Changing a nanobody against a cyanobacterial nucleotidyltransferase

The target is a nucleotidyltransferase from Cyanobacteriota: MSSRTWKLRVRDILIAIESIRQRTSGLTYEAFSKNETLVDSILYKYVVIGEAARQIPEEIQKLAPDVPWRLMNDIRNVIAHEYFQVRLDIVWQGIHEELPLLVEPLQHLLESEAED

The starting nanobody, numbered sequentially along its chain, is: EVQLQASGGGLVQAGGSLRLSCAASGRLSPFRLDAWFRQAPGKEREFVTAIASRSGYTSYTDSVKGRFTISRDNAKNTVYLEMNSLKPEDTAVYYCATGQSFLGLSVDPSNSYYYWGQGTQVTVSS

Modelled complex:
């Protein structure tokens, strides 16, 4: 019962990361930063990632200690309260340098024998 | 278990330069946030600068902008602080610290740093 719920949330994160990759594939930073609709859609996916992470129990999060769970849990609040302070160069760097680093540890977490 | 070793402090005349180093060992997060803080005698420890490991995002307190530069050598697991145009008010014990950053979140929060090095003394004479 509970194990299906947190595994679904982990898959939600992985799906969001892949969606971001697909939507930004082949773009330059300049093209990304000038496409307001695309930027908004990427920021929404960041919120999805944060919301899904927040719903994963802390005992499960501890099984993947390299994942920055505490900061991921806060993504929704930061974007909602500080939207105009979000630097697009940092968002762009996150797409290419940080989000991909989540994939392997999250996939390993799905293969875990831990009970939800 | 991260261990940080700060070095490079010393005595320098006003207008001079120093380069501080912070060597890290142990299990380092790929999302680490590395920073320098300083504490002058009788004052509270204050933030100086930080660098996020993956994004390269940097932040500086206003009093050091244009004079100090933070950088990282990933191969050596070492963070540097290049200090130029030093002033007597820069006199302090300088501490390196590491924590986490993700998507540029919380670059400045003082409670984002989990591991601290021993300080290195910087003294700037007039």
């Amino acid at each position: 019962m509970s194990s299906r719920t947190w595994k679904l949330r982990v898959r939600d994160i992985l799906i969001a990361i892949e969606s971001i990759r697909q939507r930004t594939s082949g773009l330059t930073y300049e093209a990304f930063s000038k496409n307001e609709t695309l930027v908004d859609s990427i920021l929404y996916k960041y919120v999805v990632i944060g919301e899904a992470a927040r719903q994963i129990p802390e005992e499960i999060q501890k099984l993947a200690p390299d994942v920055p769970w505490r900061l991921m849990n806060d993504i929704r609040n930061v974007i909602a309260h500080e939207y105009f302070q979000v630097r697009l160069d940092i968002v762009w760097q996150g797409i290419h340098e940080e989000l991909p680093l989540l994939v392997e540890p999250l996939q390993h977490l799905l293969e875990s024998e831990a009970e939800d | 278990e991260v261990q940080l070793q700060a070095s490079g402090g010393g005595l320098v005349q006003a207008g001079g330069s120093l380069r501080l180093s912070c060597a890290a060992s142990g299990r380092l997060s790929p999302f680490r946030l590395d920073a320098w803080f300083r504490q002058a005698p009788g004052k509270e420890r204050e933030f100086v600068t930080a660098i996020a490991s993956r994004s390269g995002y940097t932040s500086y307190t206003d009093s050091v902008k244009g004079r100090f530069t933070i950088s990282r050598d990933n191969a050596k697991n070492t963070v540097y602080l290049e200090m130029n145009s030093l002033k007597p008010e820069d006199t302090a014990v300088y501490y390196c610290a590491t924590g986490q950053s993700f998507l540029g979140l919380s670059v400045d929060p003082s409670n984002s740093y989990y591991y601290w090095g021993q300080g290195t003394q910087v003294t700037v004479s007039s």

Every structure and outcome here comes from computation, so “tighter” and “looser” describe predictions and never measured affinities.

Variant 1. The predicted effect of p.Leu103Ser on binding, judged against the starting design, is a reduction. Leu103 sits in the binder's CDR3, where it rests against the target's Tyr46, Ile75 and Gly94 and makes a backbone hydrogen bond to Glu98. With serine, the complex cannot be modelled with confidence. My inference is that a small polar group leaves this largely nonpolar spot unfilled. We keep leucine.

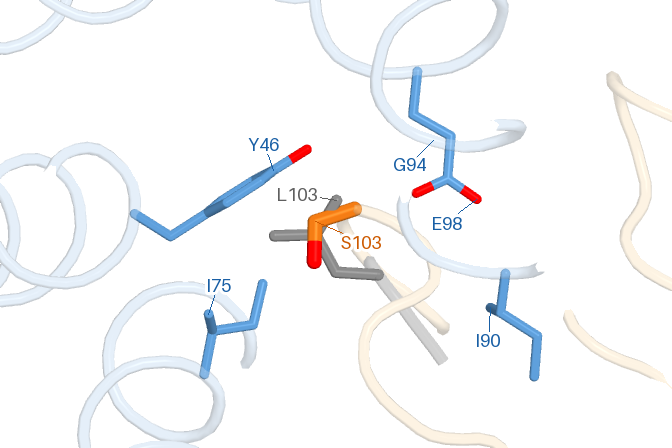
Here is p.Leu103Ser near target Tyr46, Ile75, Ile90, Gly94 and Glu98, with the old side chain gray, the new one orange and target residues blue. Only one of the repeated predictions is pictured each time, with dashes for its possible hydrogen bonds; the description keeps to bonds found in a majority of the models.

Variant 2. With p.Tyr57Ser, the modelled complex seems about as tightly bound. Neither residue at this CDR2 position keeps a lasting contact with the target, which probably explains why the ring is dispensable. Elsewhere, the binder's Arg27 and Ser29 engage the target loop at Pro65 and Asp66, while Leu103 leaves Gly94. We stay with the starting design.

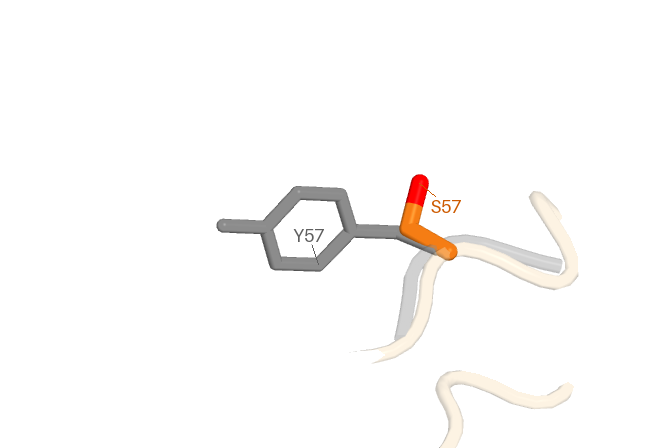
This view of p.Tyr57Ser lays the old binder onto the new pose, with no target residue near enough to draw.

Variant 3. Here's my read on the prediction for p.Ser29Asn: probably no real difference in affinity. In CDR1, serine only grazes the target's Asp66. The longer asparagine settles against it, but the binder's neighboring Pro30 loses its own contact there. That looks like an even trade, and serine stays.

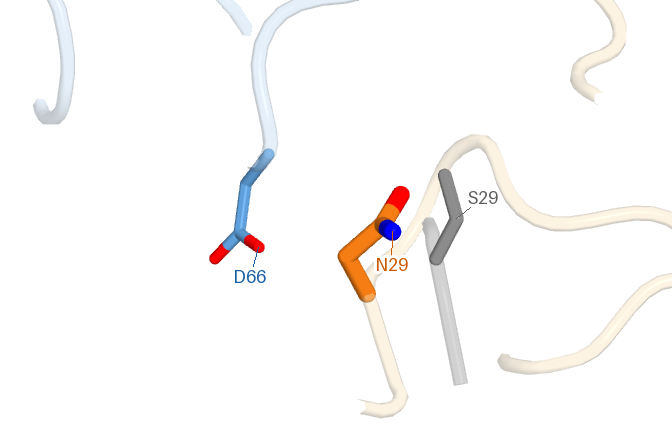
The change p.Ser29Asn is shown beside target Asp66.

Variant 4. After p.Leu103Ile, the binder is predicted to bind more loosely. No reliable placement emerges to show what replaces leucine's contacts with the target's Tyr46, Ile75 and Gly94. Isoleucine is just as large and nonpolar, but it branches closer to the backbone. So hydrophobicity alone seems insufficient here, and shape probably matters too. We keep leucine.

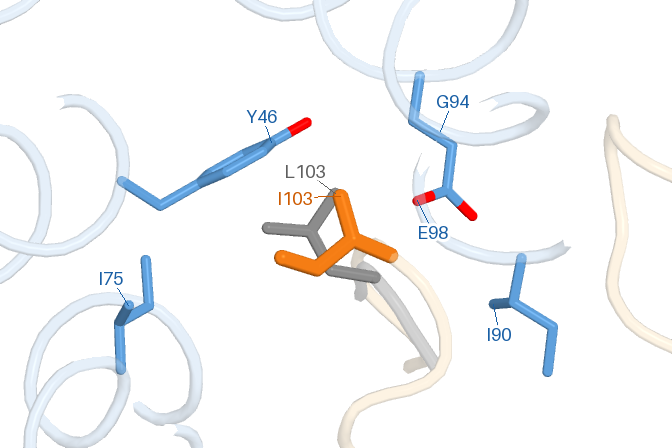
Here p.Leu103Ile appears among target Tyr46, Ile75, Ile90, Gly94 and Glu98.

Variant 5. The computed effect of p.Phe102Trp on binding is strongly detrimental. Phe102, in CDR3, nestles among the target's Pro68, Leu71, Met72, Ile75, Glu98, Leu99 and Leu102, a mostly hydrophobic pocket formed largely by helices. The tryptophan version yields no dependable structure of the complex. Plausibly, a pocket that suits one ring has no room for two fused rings, and phenylalanine stays.

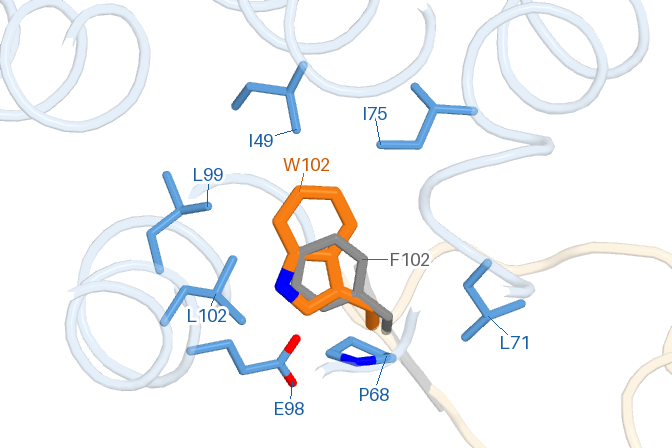
The change p.Phe102Trp is drawn with target Ile49, Pro68, Leu71, Ile75, Glu98, Leu99 and Leu102.

Variant 6. For binding to the target, p.Leu103Phe is predicted to be very harmful. Again the binder's placement is too uncertain for us to read new contacts. Leucine lies close against the target's Tyr46, Ile75 and Gly94, and I suspect a broad, rigid ring cannot fit that space while preserving the backbone bond to Glu98. The starting design remains the best design so far.

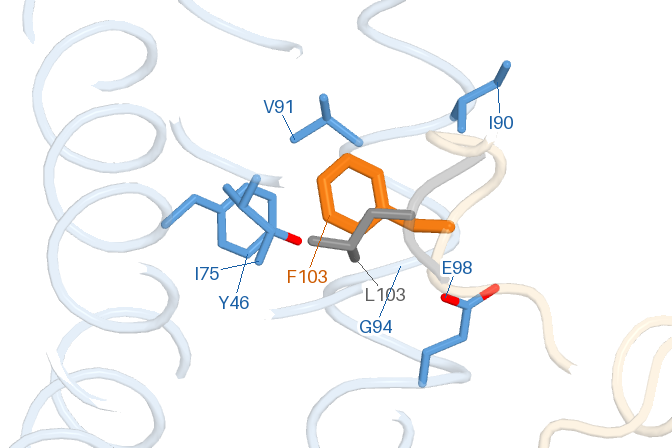
This is p.Leu103Phe, surrounded by target Tyr46, Ile75, Ile90, Val91, Gly94 and Glu98.

Variant 7. The predicted effect of p.Ser101Tyr on binding is an improvement. Serine at this CDR3 position only brushes the target's Leu71 and Glu98. Tyrosine reaches Gln93 as well, but just as lightly. Meanwhile, the binder's Ser29 gains a hydrogen bond to the backbone of target Asp66, and Pro30 loses its contact with that residue. These contacts don't really explain the gain, though the ring may help steady the loop. We carry Tyr101 forward.

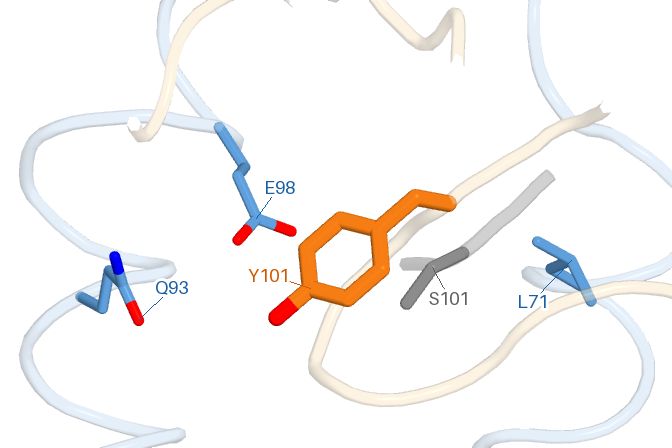
Here we see p.Ser101Tyr with target Leu71, Gln93 and Glu98.

Variant 8. With p.Gly56Ser, the modelled complex seems more tightly bound than the best design so far. Glycine at this CDR2 position has no stable contact. Serine makes two hydrogen bonds to the target's Glu97, one involving backbone, and the binder's Ser55 now bonds to Glu98. Hydroxyl groups are good partners for carboxylates, so this small network is the likely source of the gain. Elsewhere, the binder's Phe31 trades Glu98 for Asp66 and Val67, and Phe102 loses touch with Ile75. Ser56 joins Tyr101 in the design.

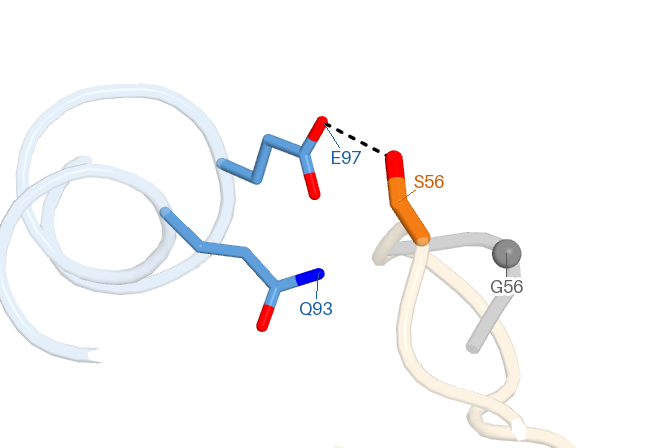
The change p.Gly56Ser is shown next to target Gln93 and Glu97.

Variant 9. My read on the prediction for p.Asn111Asp is a probable gain in affinity. Asparagine, late in CDR3, has no persistent partner on the target. Aspartate is nearly the same shape but negatively charged, and it forms a salt bridge with the target's Arg70. That pairing presumably outweighs the contact lost between the binder's Phe31 and target Asp66. We keep Asp111, along with Ser56 and Tyr101.

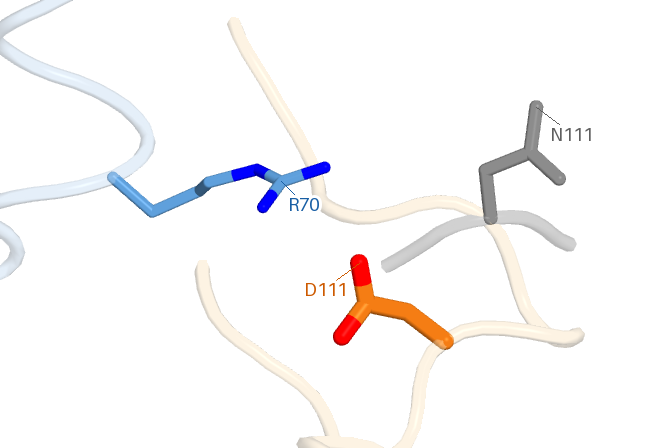
Here p.Asn111Asp is drawn with target Arg70, the old binder laid onto the new pose.

Variant 10. After p.Gln100Glu, the binder is expected to bind about as before. Both side chains at this CDR3 position lie against the target's Pro68 and Leu71, and the new charge forms no salt bridge. The binder's Phe31 picks up Asp66 and Ser56 picks up Gln93, without a clear benefit. Adding an acid apparently does little unless it finds a partner. Glutamine stays.

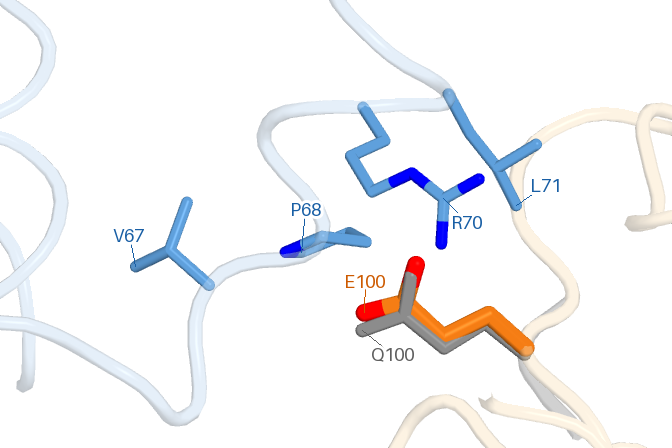
This view shows p.Gln100Glu with target Val67, Pro68, Arg70 and Leu71.

Variant 11. The computed effect of p.Tyr101Ser on binding is severely detrimental. This undoes our earlier change, now with Ser56 and Asp111 present. In the best design so far, tyrosine leans on the target's Glu98, whereas serine only skims it and Leu71. The binder's Pro30 regains Asp66, but Ser55 loses its contacts with Glu97 and Glu98, including the hydrogen bond. I infer that the ring helps support CDR2 against that acidic helix. We retain Tyr101.

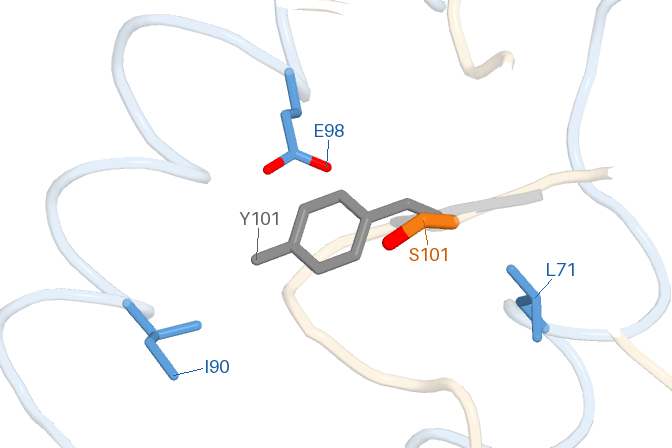
The change p.Tyr101Ser appears beside target Leu71, Ile90 and Glu98.

Variant 12. For binding to the target, p.Leu105Tyr is predicted to be harmful. This CDR3 leucine spreads across the target's Leu71, Asp74, Ile75 and Val78. Tyrosine keeps only Val78 and reaches out to hydrogen-bond with Glu82. The binder's Ser55 also switches from Glu98 to Gln93, and Leu103 loses Leu99. The new polar bonds seem poor compensation for the lost packing along the helix, and leucine stays.

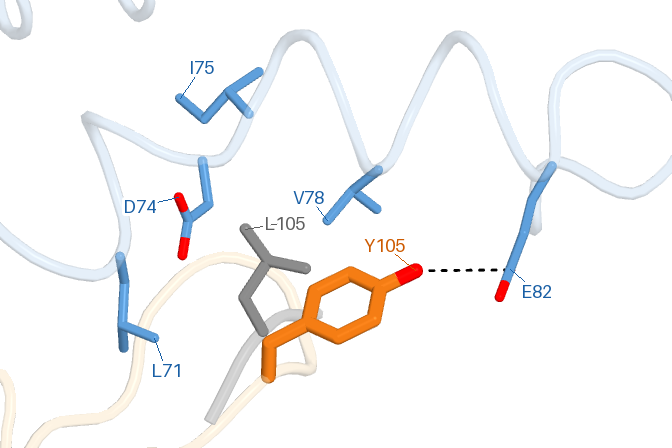
Here is p.Leu105Tyr with target Leu71, Asp74, Ile75, Val78 and Glu82.

Variant 13. The predicted effect of p.Leu103Asn on binding, judged against the best design so far, is a large reduction. Leucine by now contacts the target's Tyr46, Ile75, Gly94, Glu98 and Leu99, and retains its backbone bond to Glu98. Asparagine gives no trustworthy binding arrangement. It branches like leucine but is polar. Taken with serine, isoleucine and phenylalanine, this suggests the site needs both leucine's shape and its nonpolar surface. We keep leucine.

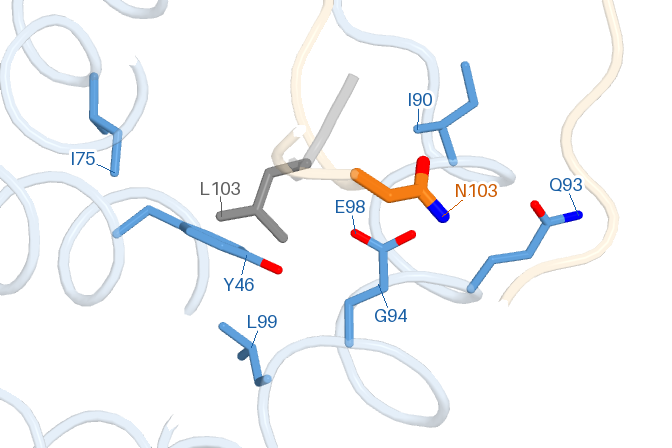
The change p.Leu103Asn is drawn among target Tyr46, Ile75, Ile90, Gln93, Gly94, Glu98 and Leu99.

Variant 14. With p.Arg27Asn, the modelled complex seems about as tightly bound. This CDR1 arginine makes a salt bridge with the target's Asp66. Asparagine holds no regular contact, although the binder's Phe31 now touches Asp66. The bridge may be worth little because water competes for charges on a target loop. Arginine stays.

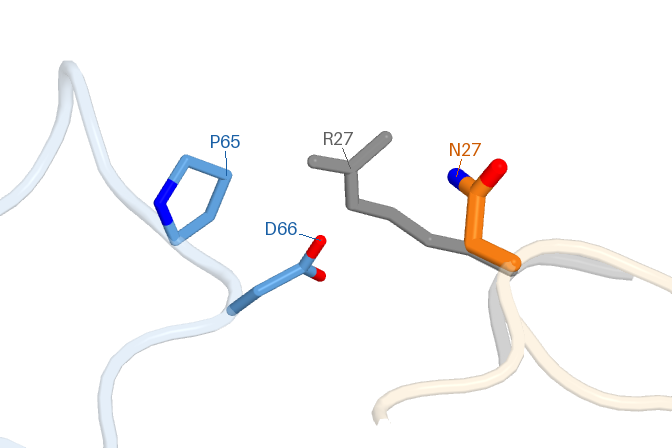
This is p.Arg27Asn, shown with target Pro65 and Asp66.

Variant 15. As for p.Arg27His, I read the prediction as probably no real difference in affinity. Histidine replaces the salt bridge with a hydrogen bond and close contact to the target's Asp66. The binder's Pro30 and Phe31 also meet Asp66, while Leu103 loses its packing against Glu98. Three different side chains fare alike, so position 27 appears tolerant. We leave arginine in place.

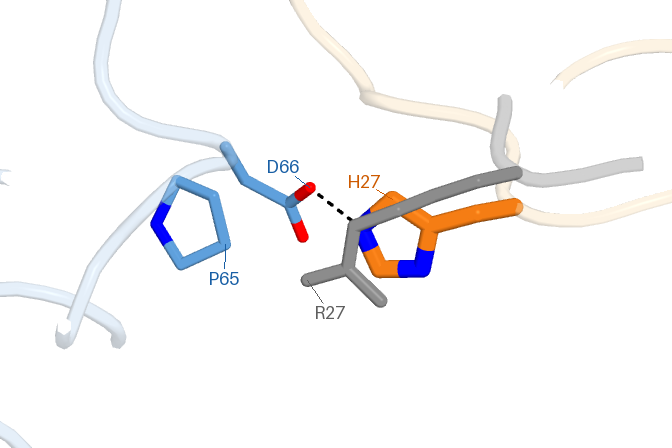
Here p.Arg27His is shown with target Pro65 and Asp66.

The best design overall carries p.Gly56Ser + p.Ser101Tyr + p.Asn111Asp. It is predicted to bind far better than the starting design, with moderate confidence in the modelled interface.

Its sequence is: EVQLQASGGGLVQAGGSLRLSCAASGRLSPFRLDAWFRQAPGKEREFVTAIASRSSYTSYTDSVKGRFTISRDNAKNTVYLEMNSLKPEDTAVYYCATGQYFLGLSVDPSDSYYYWGQGTQVTVSS

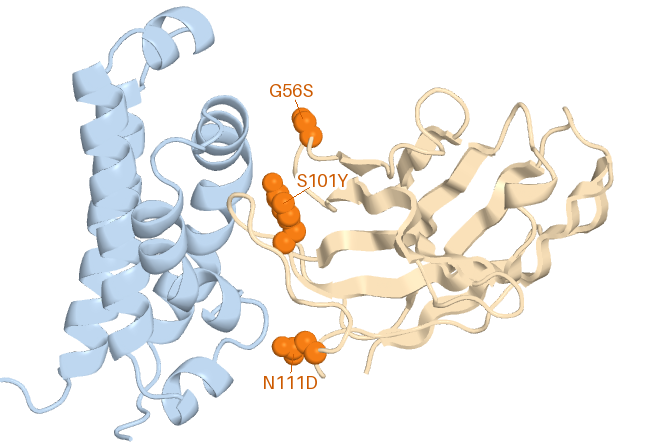
The whole final complex shows the target in pale blue and the binder in pale orange, with side chains that differ from the start as orange spheres.

So what does this target want? The predictions favor a closely fitted hydrophobic core from the binder's CDR3: phenylalanine at 102 in the pocket around target Leu71, Met72 and Leu102, leucine at 103 against Tyr46 and Ile75, and leucine at 105 along the helix bearing Val78. The binder's Phe31 adds nonpolar contact with Pro68, Leu101 and Leu102, though it was never varied.

Around that core, the predictions favor tyrosine at binder position 101 beside target Glu98, serines at 55 and 56 bonding to Glu98 and Glu97, and aspartate at 111 opposite Arg70. Binder positions 27, 29, 57 and 100 tolerate the changes tried. What the predictions advise against is larger rings at 102 or 105, shrinking Tyr101 to serine, and making position 103 polar, bulkier or differently branched.